# Antibody substitutions against a cupin domain-containing protein: predict, then check

The target is a cupin domain-containing protein from a Nitrospirota bacterium.

Target sequence: MILRKASDMKRTWCGALIALLWLGGCAAVPSPGAPDFSRPEIADLQAQLERDPIRPGETVRITRLVESPDMSGLLVQIQGAMPPHFHKRTQEVIYLLRGEGMLQLGTERMPIKAGAVVRVPAGRMHTFTSQGPAPAVFFVVTTPRWDEQDRVMAPE

Starting antibody, heavy and light variable domains, each numbered sequentially from its first residue: VH: EVQLVESGGGLVQPGGSLRLSCAASGFGLFIFAMHWVRQAPGKGLEWVASISGLFGITSYADSVKGRFTISADTSKNTAYLQMNSLRAEDTAVYYCARSSRLPDKSGGGYTNVIDYWGQGTLVTVSS VL: DIQMTQSPSSLSASVGDRVTITCRASQSINSNLAWYQQKPGKAPKLLIYSASTLQSGVPSRFSGSRSGTDFTLTISSLQPEDFATYYCQQSLNDVFTFGQGTKVEIK

In silico complex, binder last:
Amino acid sequence: MILRKASDMKRTWCGALIALLWLGGCAAVPSPGAPDFSRPEIADLQAQLERDPIRPGETVRITRLVESPDMSGLLVQIQGAMPPHFHKRTQEVIYLLRGEGMLQLGTERMPIKAGAVVRVPAGRMHTFTSQGPAPAVFFVVTTPRWDEQDRVMAPE
Amino acid sequence: EVQLVESGGGLVQPGGSLRLSCAASGFGLFIFAMHWVRQAPGKGLEWVASISGLFGITSYADSVKGRFTISADTSKNTAYLQMNSLRAEDTAVYYCARSSRLPDKSGGGYTNVIDYWGQGTLVTVSS
Amino acid sequence: DIQMTQSPSSLSASVGDRVTITCRASQSINSNLAWYQQKPGKAPKLLIYSASTLQSGVPSRFSGSRSGTDFTLTISSLQPEDFATYYCQQSLNDVFTFGQGTKVEIK
């Protein structure tokens, strides 16, 4: 029910350089997961689906594909109904690559199928219910970069 | 366990049609690319057709283009080969196969590698 | 439009022999080459992919190598269960092409 993300931890490593600690200093070491945004990124959607398929019992599975400080590109697989939610400061452009279902934006409900492109403004309550025999597959771009802490779940 | 089971083979006259089926289990057809490969009696392997997993993009060998159609039904987890305008040279055992999308070690690209095969179904085109 | 030329078409060997089979691609295919084993009346079985990567469950006596557009399958010490037909296959540009096959027979 709660969205599960296998994200890397982003933190400053203090003490990773033992020799520096003996000298009374703590060097700021970049997080092991700190991305190098100066390099191009290439992802293969088919390979990512094979490696990271949505599992039985999961409602949504999110795979990071590409990223910059200003955006994230995500592969999102959905089966069943997502809980309603919104993003405080993040807008999304969602592209339904395969599947179909009911998109709800605020109080509006719209059926969508593969080929649909939807912009979800920041602060707008939304959810999606998959209605096909296979999980729905989206490519999602967020601006700014995706931050799980920016998401707010609606009360049941 | 991954399993592929072909059916629909048989005897057909030239100019006739057949539809082969490939029932898949142990994986979702929506995820993986599927292929048909044939083998004429006493001959080598010949690729016939492919359908990609995510986008459903099809490709065909020149020898069958315009006559054969590959498709998939994800609700039944089954791939199909519709064969029309059959000729004597289409006589073969037809194998259904799955591929995995794997990185090319020498480059940054990806390619499909056939990793599972069915046991085949015989198609005989004879008057 | 890539042609795969496989040689020899057949060979005879004894248990314990070192066996080599070659495939040549008509143009560069990088490392996009797989090797398959097929026994009579059976479906092919993947042995090696990406020119040299051994498939899970395949005995270590099988190995593959690449030199430019030339690819080699080696069986370091032939076993009774290795008498079969072997095929190379490339998949560059979403078109699969098989070599003609090499039948390995008992001497």

Every structure and every binding effect below is computed, not measured, and any of them may be mistaken.

## Heavy CDR-H3 and CDR-H1

Trial 1. The starting design is the first incumbent. In heavy CDR-H3, the substitution is R101F. What happens to computed binding?

Prediction: computed binding goes down sharply, so the starting design stays the incumbent. Heavy R101 forms a salt bridge with target D44, packs against D44, Q46 and A47, and gives a backbone H-bond to E50. The model finds no reliable placement for F101. A likely reason is charge: phenylalanine has none, so it cannot keep the salt bridge.

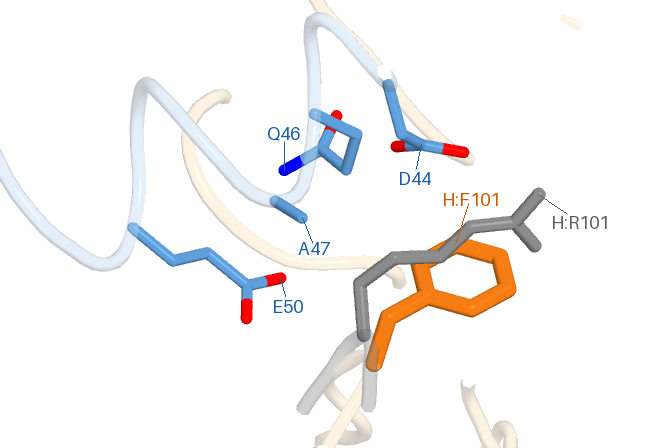
Close-up of heavy R101F, the variant laid onto the earlier design's pose, with the old side chain gray, the new one orange, and target D44, Q46, A47 and E50 blue. Only one of the repeated predictions is pictured each time, with dashes for its possible hydrogen bonds; the discussion ignores those that don't recur across predictions.

Trial 2. In heavy CDR-H1, the substitution is F30Y. Does adding one hydroxyl to the ring matter?

Prediction: the predicted effect is positive, and F30Y is carried forward. Heavy F30 packs on target R98 and A134. Y30 keeps both contacts, adds P135 from the same loop as A134, and its backbone now H-bonds to R98. That new bond does not come from the hydroxyl itself. The inference is that this mixed surface accepts a side chain that is both aromatic and slightly polar.

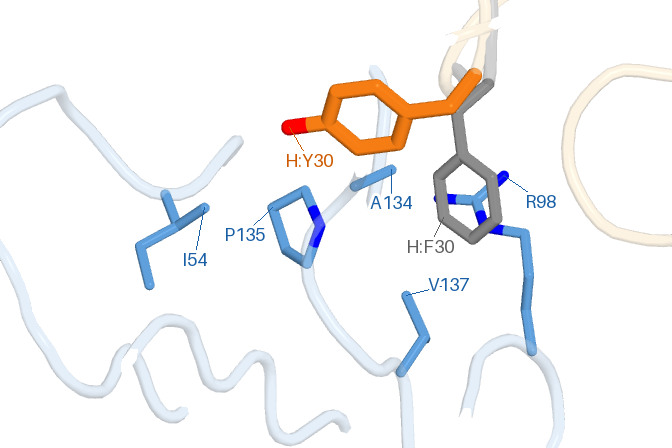
Close-up of heavy F30Y with target I54, R98, A134, P135 and V137.

Trial 3. The same heavy position changes again, now as Y30R. Is a long, charged side chain welcome here?

Prediction: this is strongly disfavored by the calculation, and Y30 stays. The incumbent's contacts with R98, A134 and P135 have no dependable counterpart, because R30 has no trustworthy pose. Arginine gives up the aromatic ring and brings a positive charge close to target R98, which is also positive; repulsion is a plausible cause.

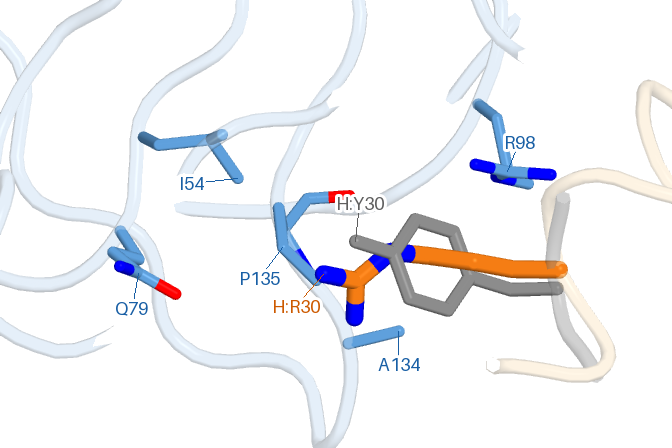
Close-up of heavy Y30R, the variant laid onto the earlier design's pose, with target I54, Q79, R98, A134 and P135.

## Heavy CDR-H2 and its CDR-H1 neighbors

Trial 4. In heavy CDR-H2, the substitution is L54R. Can this position take a charge?

Prediction: a large predicted loss, and the incumbent is unchanged. Heavy L54 packs on L97, R98 and V137, all on target strands, and its backbone H-bonds to Q46. R54 cannot be placed with confidence. The probable trouble is a positive charge put among greasy side chains and beside R98.

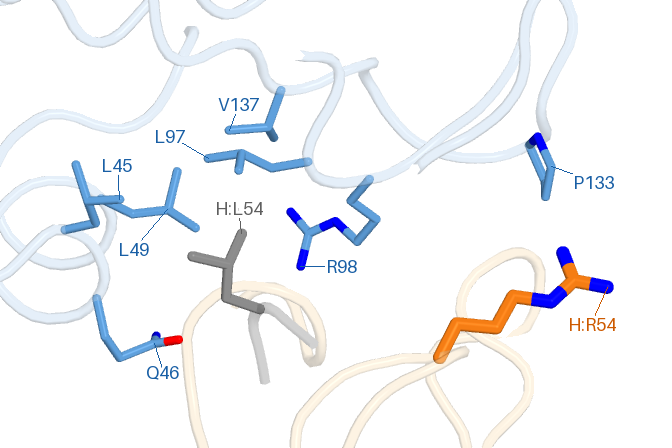
Close-up of heavy L54R, the variant laid onto the earlier design's pose, with target L45, Q46, L49, L97, R98, P133 and V137.

Trial 5. Three heavy substitutions arrive together: F32T in CDR-H1, with G53E and L54W in CDR-H2. How does the set fare?

Prediction: the set is predicted to be strongly deleterious, and none of it is kept. In the incumbent, F32 packs on target E50, the backbone of G53 H-bonds to R98, and L54 covers L97, R98 and V137. The model gives no dependable position for any of the three replacements. F32T removes an aromatic ring and L54W adds bulk, but nothing here separates their effects from that of G53E.

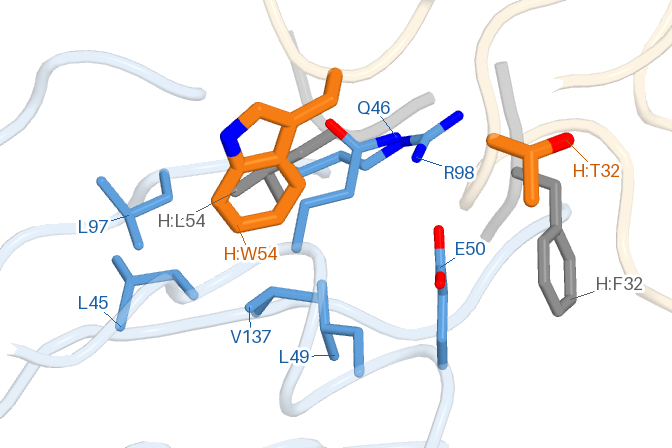
Close-up of heavy L54W and F32T with target L45, Q46, L49, E50, L97, R98 and V137.

Trial 6. Back in heavy CDR-H1, the substitution is Y30L. Is a greasy side chain without a ring enough?

Prediction: computed binding goes down by a wide margin, so Y30 remains. Its contacts with R98, A134 and P135 cannot be traced in the variant, where L30 lacks a credible pose. Phenylalanine was tolerated here and tyrosine did better, so the missing aromatic ring is a reasonable suspect.

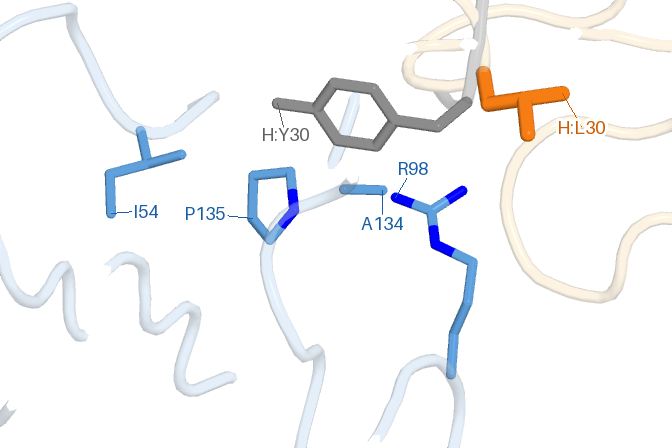
Close-up of heavy Y30L with target I54, R98, A134 and P135.

Trial 7. Next door in heavy CDR-H1, the substitution is I31H. Does a polar ring change the balance?

Prediction: the substitution is predicted to be about neutral, and the incumbent keeps I31. Both residues give a backbone H-bond to target Q46 and pack on L49 and P53. H31 loses the packing on E50 but gains an H-bond to Q77. Elsewhere, heavy L54 picks up L49 and heavy T74 picks up A134. Gains and losses may simply offset each other.

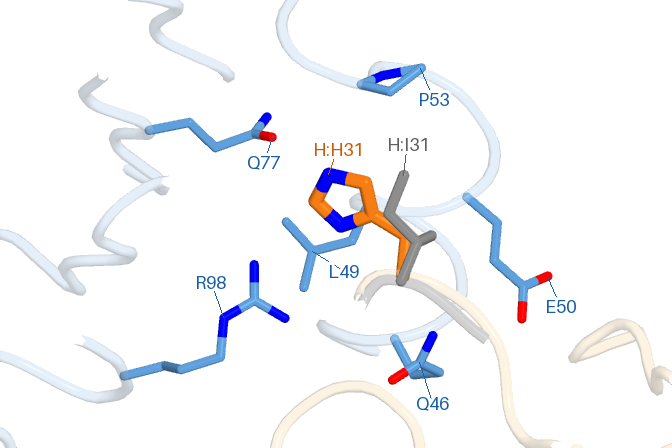
Close-up of heavy I31H with target Q46, L49, E50, P53, Q77 and R98.

Trial 8. Another heavy trio: Y30W and I31E in CDR-H1, with F55W in CDR-H2. What does the calculation say?

Prediction: the predicted effect is strongly negative, and all three are dropped. Y30 and I31 hold the contacts already described, while F55 only grazes target L97. None of the new side chains settles into a pose worth reading. I31E places a negative charge near E50, also negative, which could repel. The trial cannot show whether that, or either tryptophan, is responsible.

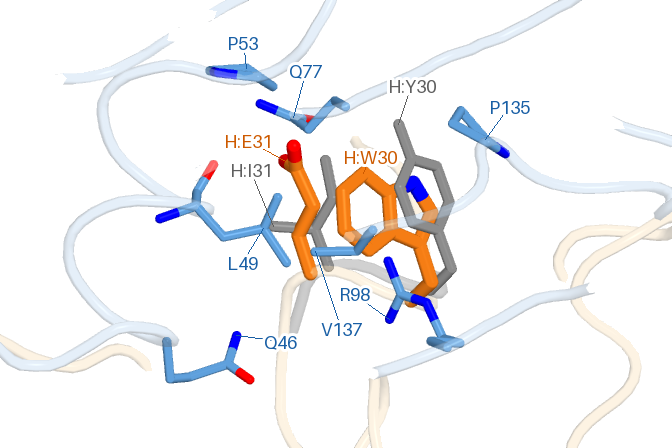
Close-up of heavy Y30W and I31E, the variant laid onto the earlier design's pose, with target Q46, L49, P53, Q77, R98, P135 and V137.

## Heavy CDR-H2 facing the target strands

Trial 9. In heavy CDR-H2, the substitution is G53Y. What does a large ring do where there was no side chain?

Prediction: computed binding goes up, and G53Y joins the incumbent beside F30Y. The backbone H-bond from position 53 to target R98 survives, and the new side chain packs on R98 as well. There are costs: Y30 no longer packs on R98, and L54 loses its backbone H-bond to Q46 while gaining contact with L49. An aromatic ring beside a positively charged side chain is usually a favorable pairing, which may explain the gain.

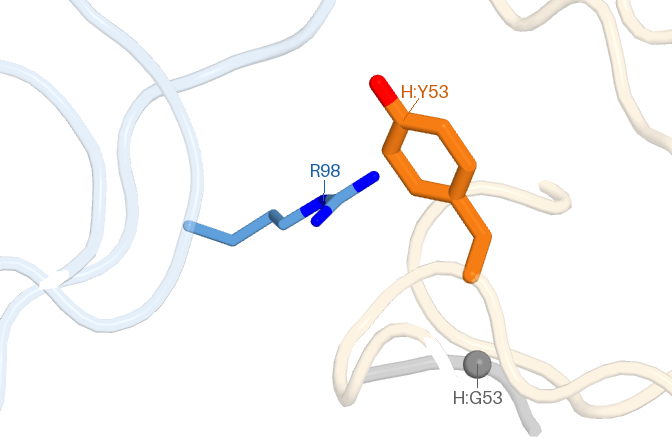
Close-up of heavy G53Y, the old binder laid onto the new pose, with target R98.

Trial 10. Also in heavy CDR-H2, the substitution is F55I. Can a smaller greasy residue stand in?

Prediction: a clear predicted loss, though not among the largest, and F55 stays. F55 packs on target Q46; I55 finds no lasting contact with the target. Heavy S52 gains an H-bond to Q46, which evidently does not make up the difference. Isoleucine is smaller than phenylalanine and probably covers less of the surface.

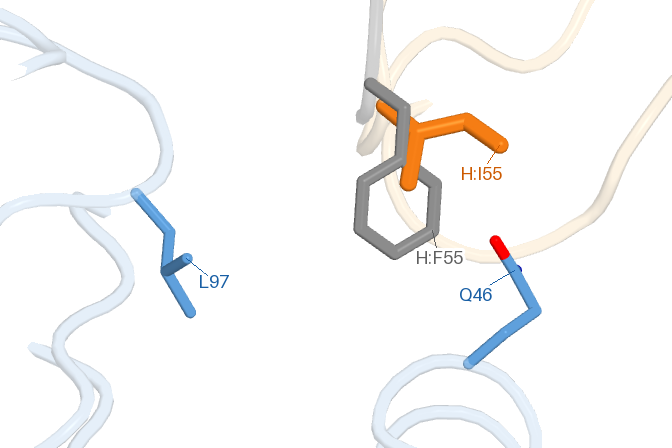
Close-up of heavy F55I with target Q46 and L97.

Trial 11. Three heavy substitutions come at once: F32V in CDR-H1, G56R in CDR-H2 and Y110F in CDR-H3. Favored or disfavored?

Prediction: heavily disfavored by the calculation, with nothing carried forward. F32 packs on target E50, G56 lies at the fringe of R98, and Y110 packs on D44 and A47. The variant's poses are too uncertain to compare. G56R does bring a positive charge toward R98, a possible source of repulsion, but the blame cannot be divided among the three.

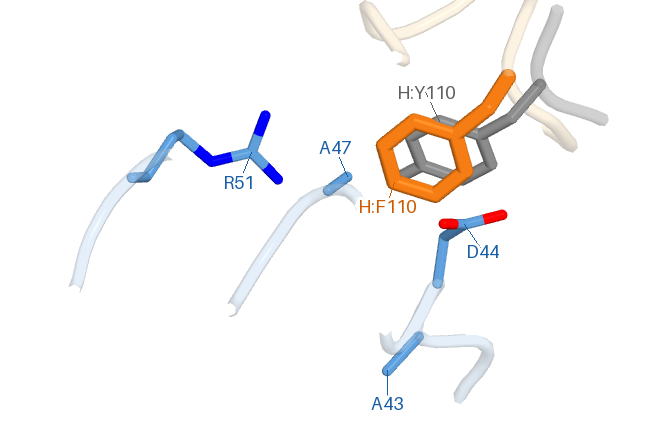
Close-up of heavy Y110F, the variant laid onto the earlier design's pose, with target A43, D44, A47 and R51.

## Light CDR-L3, the CDR-H3 glycines and CDR-H2

Trial 12. In light CDR-L3, the substitution is L92Y. Does the light chain have a say?

Prediction: the calculation sees essentially no change, so L92 is retained. Neither the leucine nor the tyrosine makes a lasting contact with the target. With nothing to touch, a new side chain has little to improve or spoil.

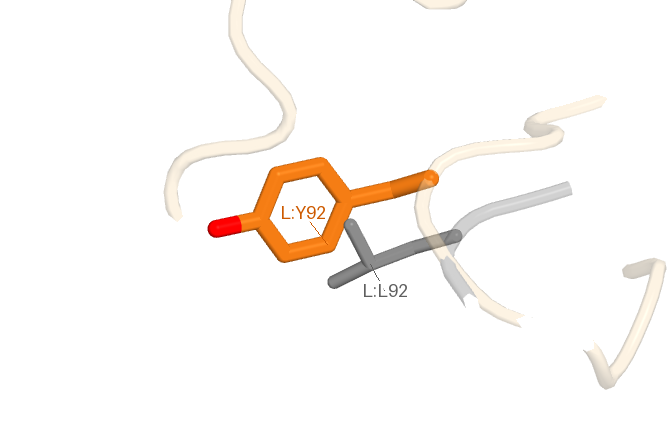
Close-up of light L92Y, with no target residue close enough to be drawn.

Trial 13. In heavy CDR-H3, the substitution is G108A. Does one extra methyl group register?

Prediction: computed binding stays about level, and G108 is kept. Position 108 has no steady target contact before or after. The loop appears to accept this small addition.

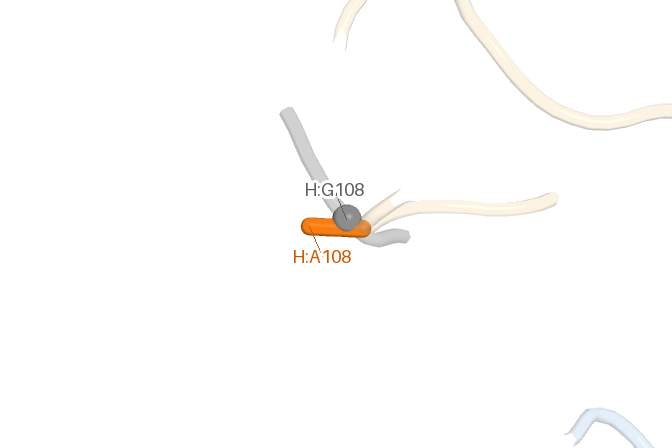
Close-up of heavy G108A, with no target residue close enough to be drawn.

Trial 14. The heavy set is Y53L and G56H in CDR-H2, with G108L in CDR-H3. Where does computed binding go?

Prediction: it goes far down, and the incumbent stands. Y53 packs on target R98 and H-bonds to it through its backbone, G56 comes only marginally near R98, and G108 contacts nothing. No confident picture of the replacements emerges. Y53L removes the ring beside R98, a plausible contributor, but the set does not isolate it.

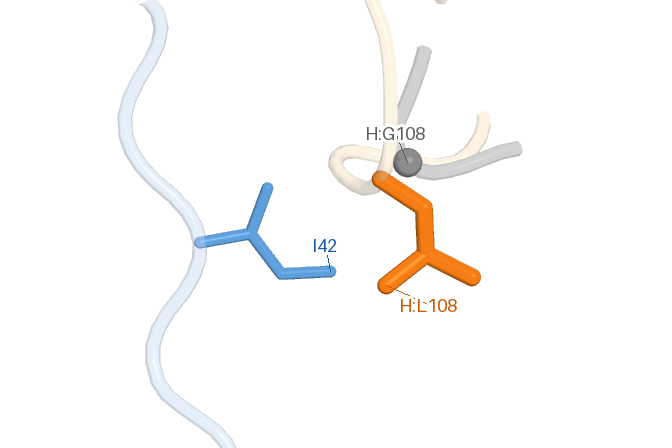
Close-up of heavy G108L, the variant laid onto the earlier design's pose, with target I42.

Trial 15. The heavy set is S52N and G56A in CDR-H2, with G109L in CDR-H3. Better, worse or level?

Prediction: the set is predicted to be beneficial, and all three are carried forward. S52 has only a marginal contact with target Q46, whereas N52 H-bonds to it. A56 gives up the slight contact with R98, and L109, like G109, touches nothing steadily. R101 shifts its packing from D44 to E50 while keeping the salt bridge. The new polar contact at Q46 fits the gain, but the trial cannot credit S52N alone.

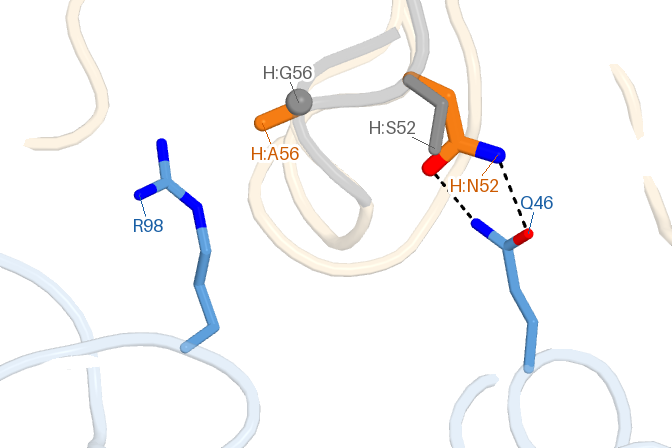
Close-up of heavy S52N and G56A with target Q46 and R98.

## The whole interface

The overall best is the incumbent after trial 15, carrying heavy F30Y, S52N, G53Y, G56A and G109L. Its predicted gain over the start is large.

Final design: VH: EVQLVESGGGLVQPGGSLRLSCAASGFGLYIFAMHWVRQAPGKGLEWVASINYLFAITSYADSVKGRFTISADTSKNTAYLQMNSLRAEDTAVYYCARSSRLPDKSGGLYTNVIDYWGQGTLVTVSS VL: DIQMTQSPSSLSASVGDRVTITCRASQSINSNLAWYQQKPGKAPKLLIYSASTLQSGVPSRFSGSRSGTDFTLTISSLQPEDFATYYCQQSLNDVFTFGQGTKVEIK

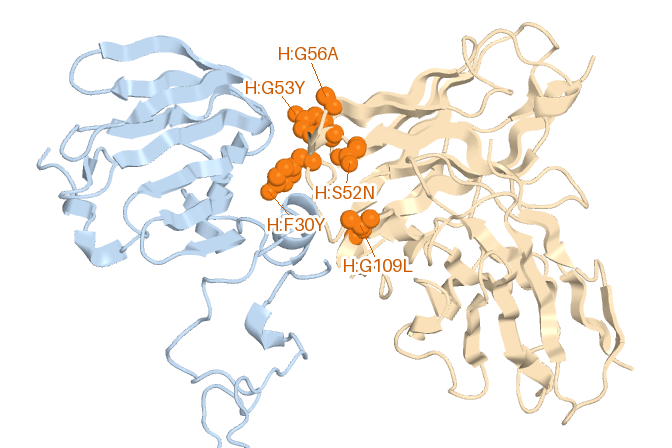
The whole final complex, target pale blue and binder pale orange, with the side chains that differ from the start as orange spheres.

## What this target wants from a binder

The predictions favor a heavy-chain interface that meets the target helix around Q46 and E50, the strand residues L97, R98 and V137, and the loop at A134 and P135.

At heavy 101, they favor arginine, which pairs with target D44; phenylalanine is a severe loss. At heavy 30, they favor an aromatic residue, tyrosine over phenylalanine. In the final model, Y30 H-bonds to Q77 and packs on A134, P135 and V137. Arginine and leucine fail there, and tryptophan is tested only in company.

At heavy 54, leucine suits the greasy patch of L49, L97 and V137, and arginine does not. At heavy 53, tyrosine beside R98 improves on glycine. At heavy 55, phenylalanine is preferred to isoleucine. Heavy 31 accepts isoleucine or histidine about equally. Asparagine at heavy 52 looks promising for reaching Q46, though its benefit is not isolated.

F32 and Y110 pack on the target, but they change only within losing sets, so keeping them is caution rather than a proven need.

What to avoid, on these predictions, is positive charge near R98 at heavy 30 or 54, and loss of the charge that meets D44. Glutamate at heavy 31 and arginine at heavy 56 are suspects, not settled cases. Light L92 and heavy G108 lie away from the target, and the single substitutions tried there change little.